Tuning a nanobody against an Arenimonas cupin

The target is a cupin domain-containing protein from an unclassified Arenimonas, and the sequence used here may be just one domain of it.

Target sequence: MSRLRRLDYASTPHEPYEVAPEKMRAGSPKQILSNHFSNAAGNFHSGFWEAEPGIWQVNYTEFEYCEILQGVIVMTEDGGEAQTVRAGDRFTLEPGYRGTWEVREYARKVYVIYEP

The binder is a 126-residue nanobody that starts as: QVQLVESGGGLVQAGGSLRLSCAVSGRSVSSYAMGWFRQAPGKEREFVATIRSYLDAALYADSVKGRFTISRDTAKNMVFLQMNSLKIEDTALYYCAVGRRSLLSGPSRPEAYDYWGQGTQVTVSS

Structure prediction before any mutation:
């Protein structure tokens, strides 16, 4: 069995989901998780995320590496400055991150998630 | 030791509302996927709703979308199922369950959940 797993959007199952209503701030954006791989322990994942325009609150208990493939997202951490990310931008998020995300243009990203 | 205790079930008229609660110990509801399932007599256990730690991503069975809402209170370590516009078909024993971590894959499958409550009965009358 190969231990190399290609990350391919088209072949990954696409799961539409809803953000909890109490976290929504504006719009009713459709959001999709396209999870590619999860290890047996369930604490390491890779896949794709995408969303239509909207504004909602996020709270992280995970580490996440993100690479933006498409779109424009304005990320405002609680107590911090707004930062805009676009295609080609790469960043990490750490447990305890809290903020508000505004998707201004349909966005898609690759993620790698580790849950300590 | 992981324990889940459901409450809030009962008899309600069609069109009415109920709020189910699940008190969880031994696992943080903020770090693990939490789900609700139901089982009517003579039927298989059916997925109702789940909420995952990642992005607070909620998923609902088609039969309950728009009527039921899953939520959690992380300070009290509780999970809730708000059930509105109840139908006779919603009559079942409702189970709260804890999944492995965030369950980014397969959150609607009962096999993904390691710990289960004893259930609370919801009966919808005409």

The site combines strand residues, including L33, H45, W49, Y111 and I113, with loops rich in glutamate, including E15, E18, E62 and E115. Numbering runs sequentially along each chain and does not follow an antibody scheme.

Each trial mutates the incumbent, the best design so far. All structures and changes in binding are computed, with nothing measured.

Trial 1. S102->V + L104->R changes the binder's CDR3 loop, where S102 hydrogen-bonds to target E115 and L104 rests against target N35 and H45. The predicted call is sharply reduced binding, so the starting design stays. No reliable bound structure emerges. A long, charged arginine may fit poorly in leucine's place, though valine could share the blame.

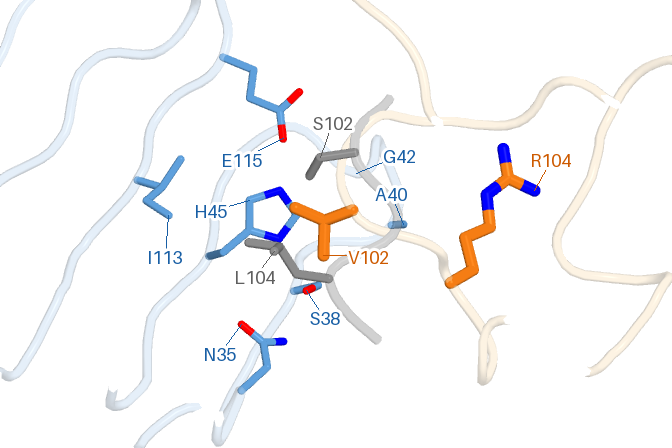
S102->V + L104->R is overlaid on the earlier pose near target N35, H45 and E115, with old side chains gray, new ones orange and target residues blue. These views use one predicted model apiece and draw its polar contacts as dashes; a bond that most other predictions lack is treated as absent in the text.

Trial 2. In S31->T + A58->P, the CDR1 serine grazes target T61, and the CDR2 alanine shares a backbone hydrogen bond with target E18. As modeled, the pair appears to impair binding severely and is dropped. The binder cannot be placed with confidence. Proline lacks an amide hydrogen and restricts the backbone, so it plausibly disrupts the pairing with E18.

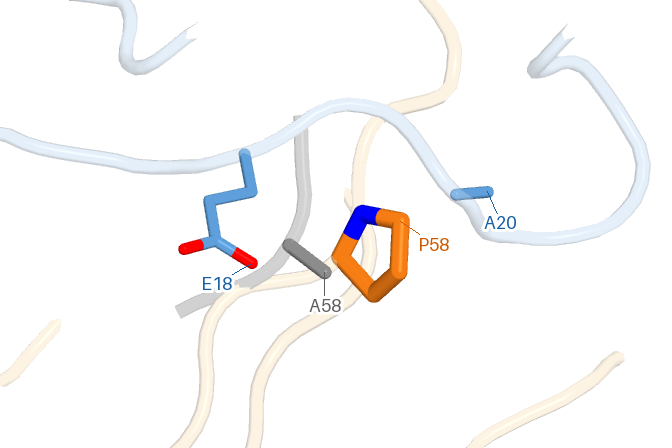
A58->P is shown beside target E18 and A20.

Trial 3. S31->T + A58->M replaces the same serine near target T61 and the same alanine paired with target E18. Binding is expected to increase, and both mutations enter the incumbent. T31 now sits against T61, while M58 keeps the backbone bond and lies along target E18, V19 and A20. Since T31 also accompanied proline, position 58 explains the contrast with trial 2. The gain over the start may reflect added packing from either mutation.

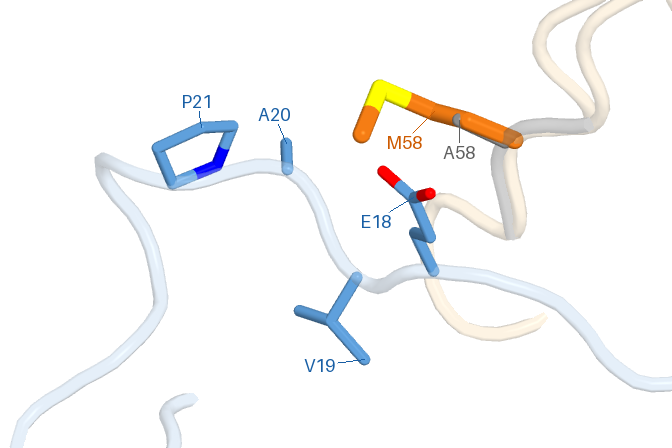
A58->M is shown with target E18, V19, A20 and P21.

Trial 4. R52->A + L104->G shortens an arginine salt-bridged to target E15 and a leucine touching target N35, H45 and Y111. This hurts predicted binding badly and is discarded. A52 makes no lasting contact, G104 only skims the surface, and binder S53 and Y54 lose hydrogen bonds to target E62. Removing a charge pair and nonpolar bulk together probably loosens the wider interface.

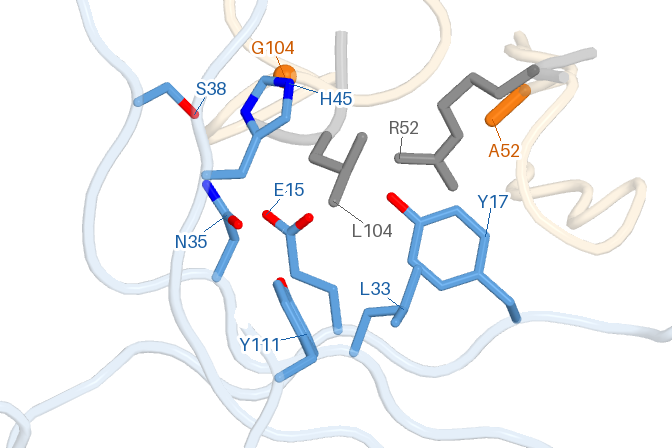
R52->A + L104->G appears with target E15, N35, H45 and Y111.

Trial 5. Y54->F + D56->G alters CDR2. Y54 nestles among target L33, Y60 and I113 and hydrogen-bonds to target E62 and E64, while D56 forms a salt bridge with target K23. The prediction is much weaker binding, and the incumbent holds. F54 touches target L33, W49 and I113 but makes neither hydrogen bond, and G56 cannot pair with the lysine. Nonpolar contact alone seems insufficient here, although the two losses cannot be separated.

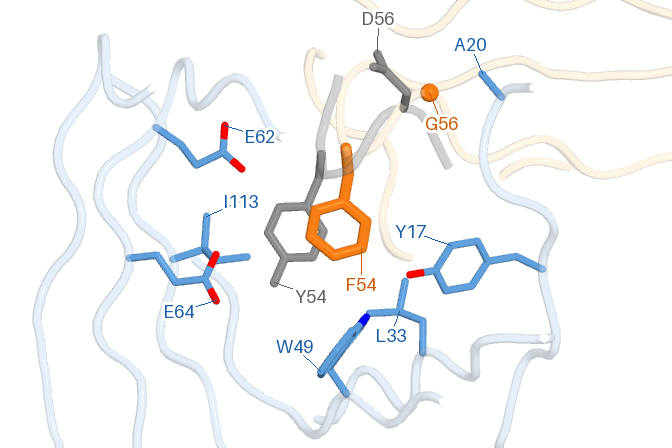
Y54->F + D56->G is drawn among target L33, W49, E62, E64 and I113.

Trial 6. R52->Y + Y54->K replaces the partner of target E15 and the tyrosine bonded to target E62 and E64. Modeled binding suffers greatly, so neither is kept. K54 forms salt bridges with both E62 and E64 but covers less nonpolar surface, and Y52 leans on target L33 with no bridge to E15. The new charge pairs apparently cannot repay what is lost.

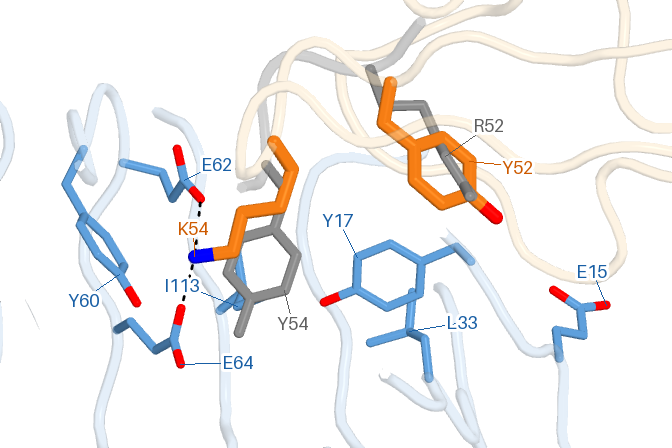
R52->Y + Y54->K is shown with target E15, L33, E62 and E64.

Trial 7. S102->D + S105->E puts acids in place of one serine hydrogen-bonded to target E115 and another brushing target N35 and S38. Binding is expected to rise, and both are carried forward. D102 trades the E115 bonds for a backbone bond with target G42, despite lying near the like-charged target E62. E105 remains peripheral. Elsewhere, binder T31, S53 and Y54 gain contacts with target E115, T61 and Y111, respectively, suggesting that a snugger overall fit outweighs the repulsion.

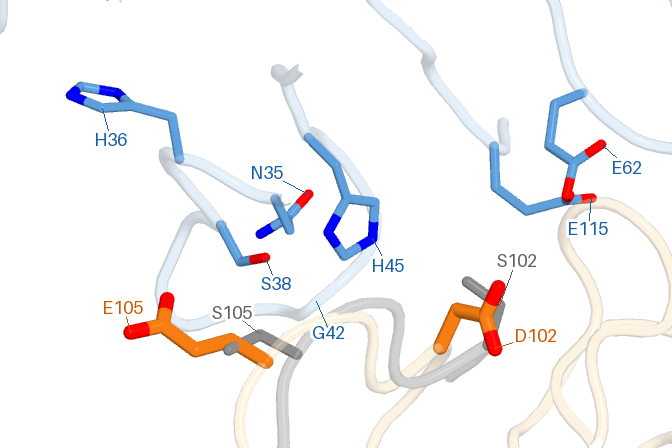
S102->D + S105->E appears near target S38, G42, E62 and E115.

Trial 8. T31->N + D102->S swaps the threonine touching target T61 and E115 and reverts the aspartate bonded to target G42. Computed binding falls steeply, and the incumbent stays. S102 regains its E115 bonds, but N31 touches only T61, and the contacts just gained by binder S53 and Y54 vanish. This fits a role for D102 in seating the binder, though N31 may also be costly.

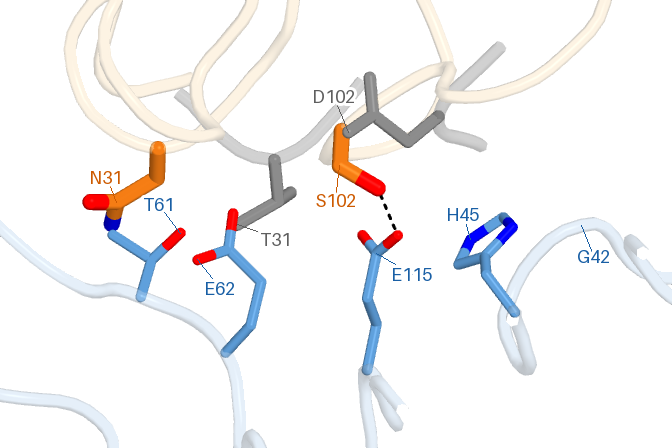
T31->N + D102->S is drawn with target G42, T61, E62 and E115.

Trial 9. R101->K + E105->F changes an arginine that lies against target A41, G42 and N43 and hydrogen-bonds to the backbone of target E115 and P116, plus a glutamate lightly touching target S38. The predicted call is a large loss, and the pair is rejected. With no dependable structure, the cause is uncertain. Lysine keeps the charge but may not reproduce arginine's spread of hydrogen bonds.

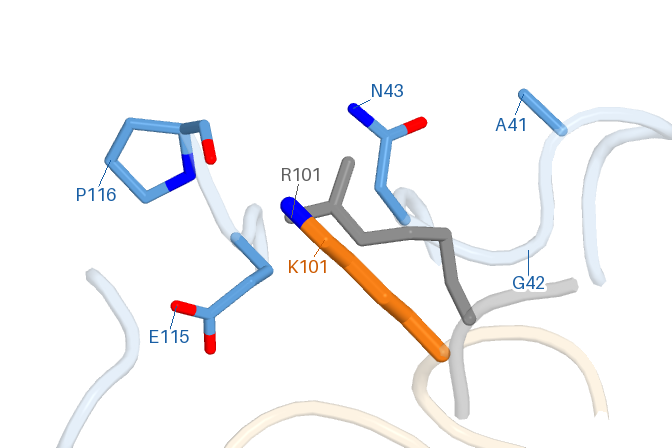
R101->K is overlaid on the earlier pose beside target G42, N43, E115 and P116.

Trial 10. D56->E + L104->N lengthens the acid paired with target K23 and puts a polar amide where leucine meets target N35, H45 and Y111. In the model, binding appears heavily impaired, so the incumbent remains. There is no trustworthy pose to inspect, but losing leucine's nonpolar surface would be consistent with trials 1 and 4.

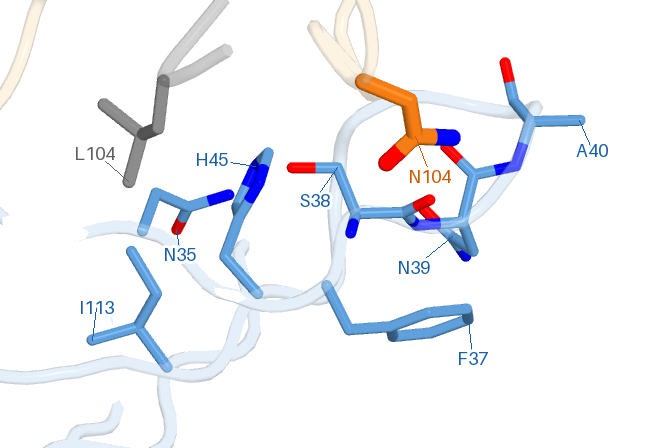
L104->N is overlaid on the earlier pose near target N35, S38 and H45.

Trial 11. S53->Y + D56->E enlarges a serine hydrogen-bonded to target T61 and E62, along with the partner of target K23. Binding is expected to drop far below the incumbent's, and neither is retained. E56 preserves the salt bridge. Y53 keeps the bond to T61 but loses the one to E62, while binder Y54 loses its backbone bond and T31 its packing. The bulky ring probably crowds its neighbors away from the target.

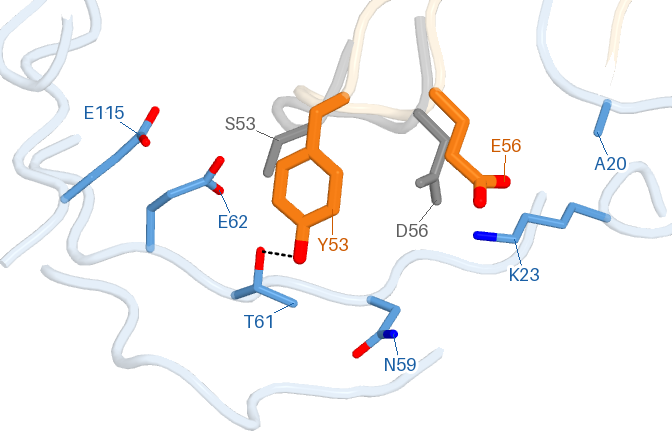
S53->Y + D56->E is shown with target K23, T61 and E62.

Trial 12. S53->R + D56->G revisits those partners of target T61, E62 and K23. The pair does serious harm to predicted binding and is set aside. The complex is too uncertain to read contacts from. Arginine might seem suited to an acidic patch, but its size, the missing acid at 56, or both could outweigh that attraction.

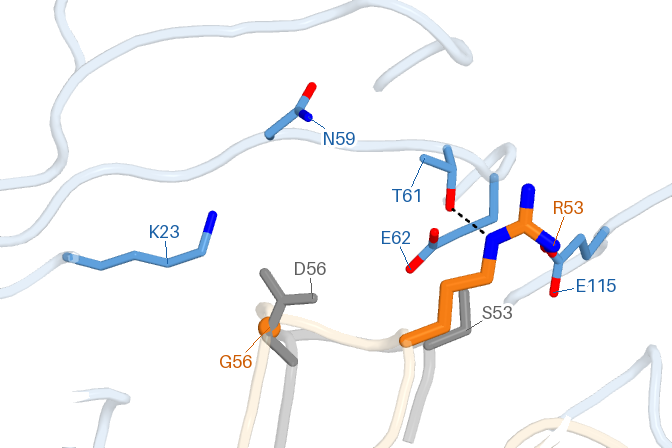
S53->R + D56->G appears beside target K23, T61, E62 and E115.

Trial 13. D56->G + R101->S trims the aspartate paired with target K23 and the arginine bonded to target E115 and P116. The prediction is far weaker binding, leaving the incumbent in place. No convincing arrangement is found, perhaps because two separate polar anchors disappear at once.

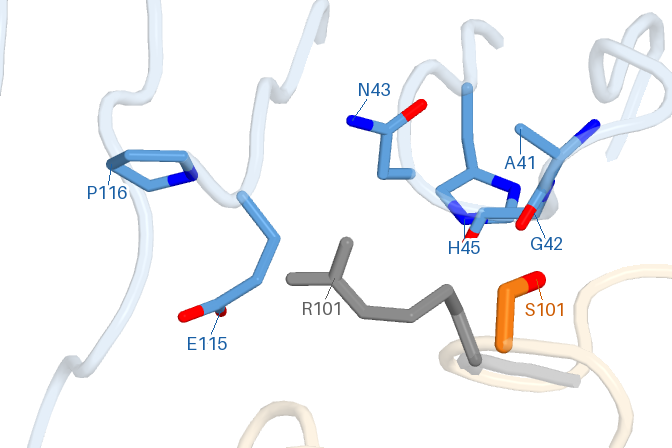
R101->S is overlaid on the earlier pose near target G42, E115 and P116.

Trial 14. R52->N + L55->Y replaces the arginine bridging to target E15 and a leucine tucked against target Y17, L33 and W49. Modeled binding deteriorates greatly, and the variant is dropped. Its placement is unresolved. Asparagine cannot supply the positive charge, and tyrosine may be too large for leucine's spot.

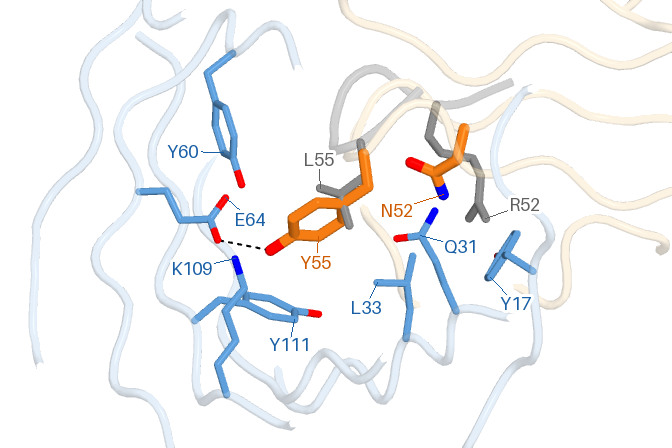
R52->N + L55->Y is drawn with target Y17, L33, E64 and Y111.

Trial 15. A57->V + M58->Y adds bulk where alanine meets target Y17 and methionine follows target E18, V19 and A20. Binding is expected to decrease sharply, so the incumbent stands. No firm contacts are available to explain this, but a branched valine or a rigid ring could disturb the close backbone pairing with E18.

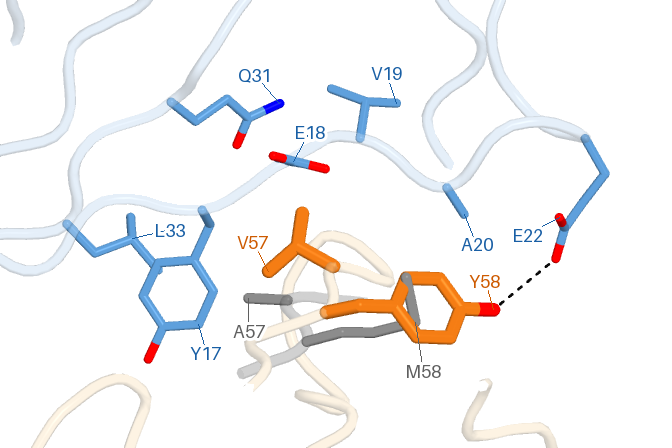
A57->V + M58->Y is shown along target Y17, E18, V19 and A20.

Trial 16. S108->R + R109->L changes two CDR3 residues that have no consistent contact with the target. The pair helps predicted binding and joins the incumbent. Neither new residue engages the target steadily, although binder L59 gains contact with target Y17. The contacts do not really explain the improvement, and an indirect effect on loop shape is only a possibility.

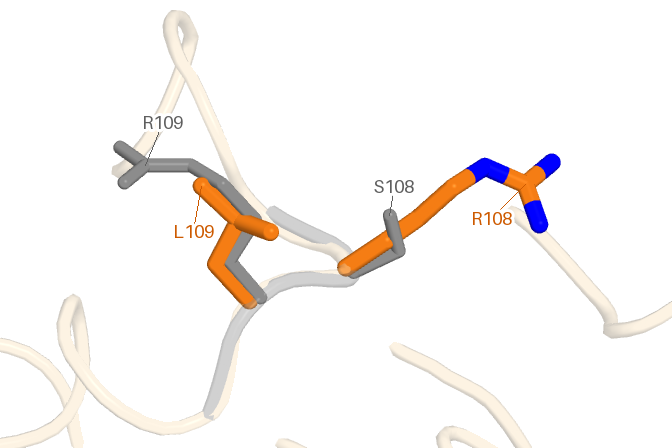
S108->R + R109->L is shown with no target residue near enough to draw.

The best design overall carries S31->T + A58->M + S102->D + S105->E + S108->R + R109->L. It is predicted to bind far better than the start, with a confidently modeled interface.

Final sequence: QVQLVESGGGLVQAGGSLRLSCAVSGRSVSTYAMGWFRQAPGKEREFVATIRSYLDAMLYADSVKGRFTISRDTAKNMVFLQMNSLKIEDTALYYCAVGRRDLLEGPRLPEAYDYWGQGTQVTVSS

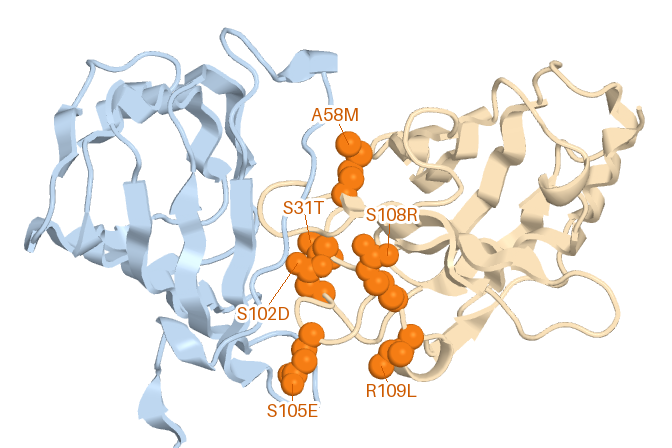
The whole final complex has the target in pale blue, the binder in pale orange and the side chains that differ from the start as orange spheres.

The predictions favor a binder whose CDR2 matches both the charges and the nonpolar patches of this target. That means a positive R52 for target E15, an acid at 56 for target K23, and a small, polar S53 for target T61 and E62. Binder Y54 supplies a ring for target L33, Y111 and I113 and hydrogen bonds for target E64 and K109. Binder L55, A57 and L59 gather around target Y17, while a flexible M58 adds packing and preserves the backbone bond to target E18.

In the other loops, the favored design has T31 against target T61, R101 reaching the backbone of target E115 and P116, D102 paired with the backbone of target G42, and a nonpolar L104 against target N35, H45 and Y111. Binder E105, R108 and L109 come with predicted gains but have little direct contact.

The predictions argue against proline at 58, bulky replacements at 53, 55 and 57, exchanging Y54, R101 or L104, and giving up either salt bridge. Because the mutations come in pairs, most of these preferences are inferences. The changes that fare well in the model keep the central contacts and add closer packing around them.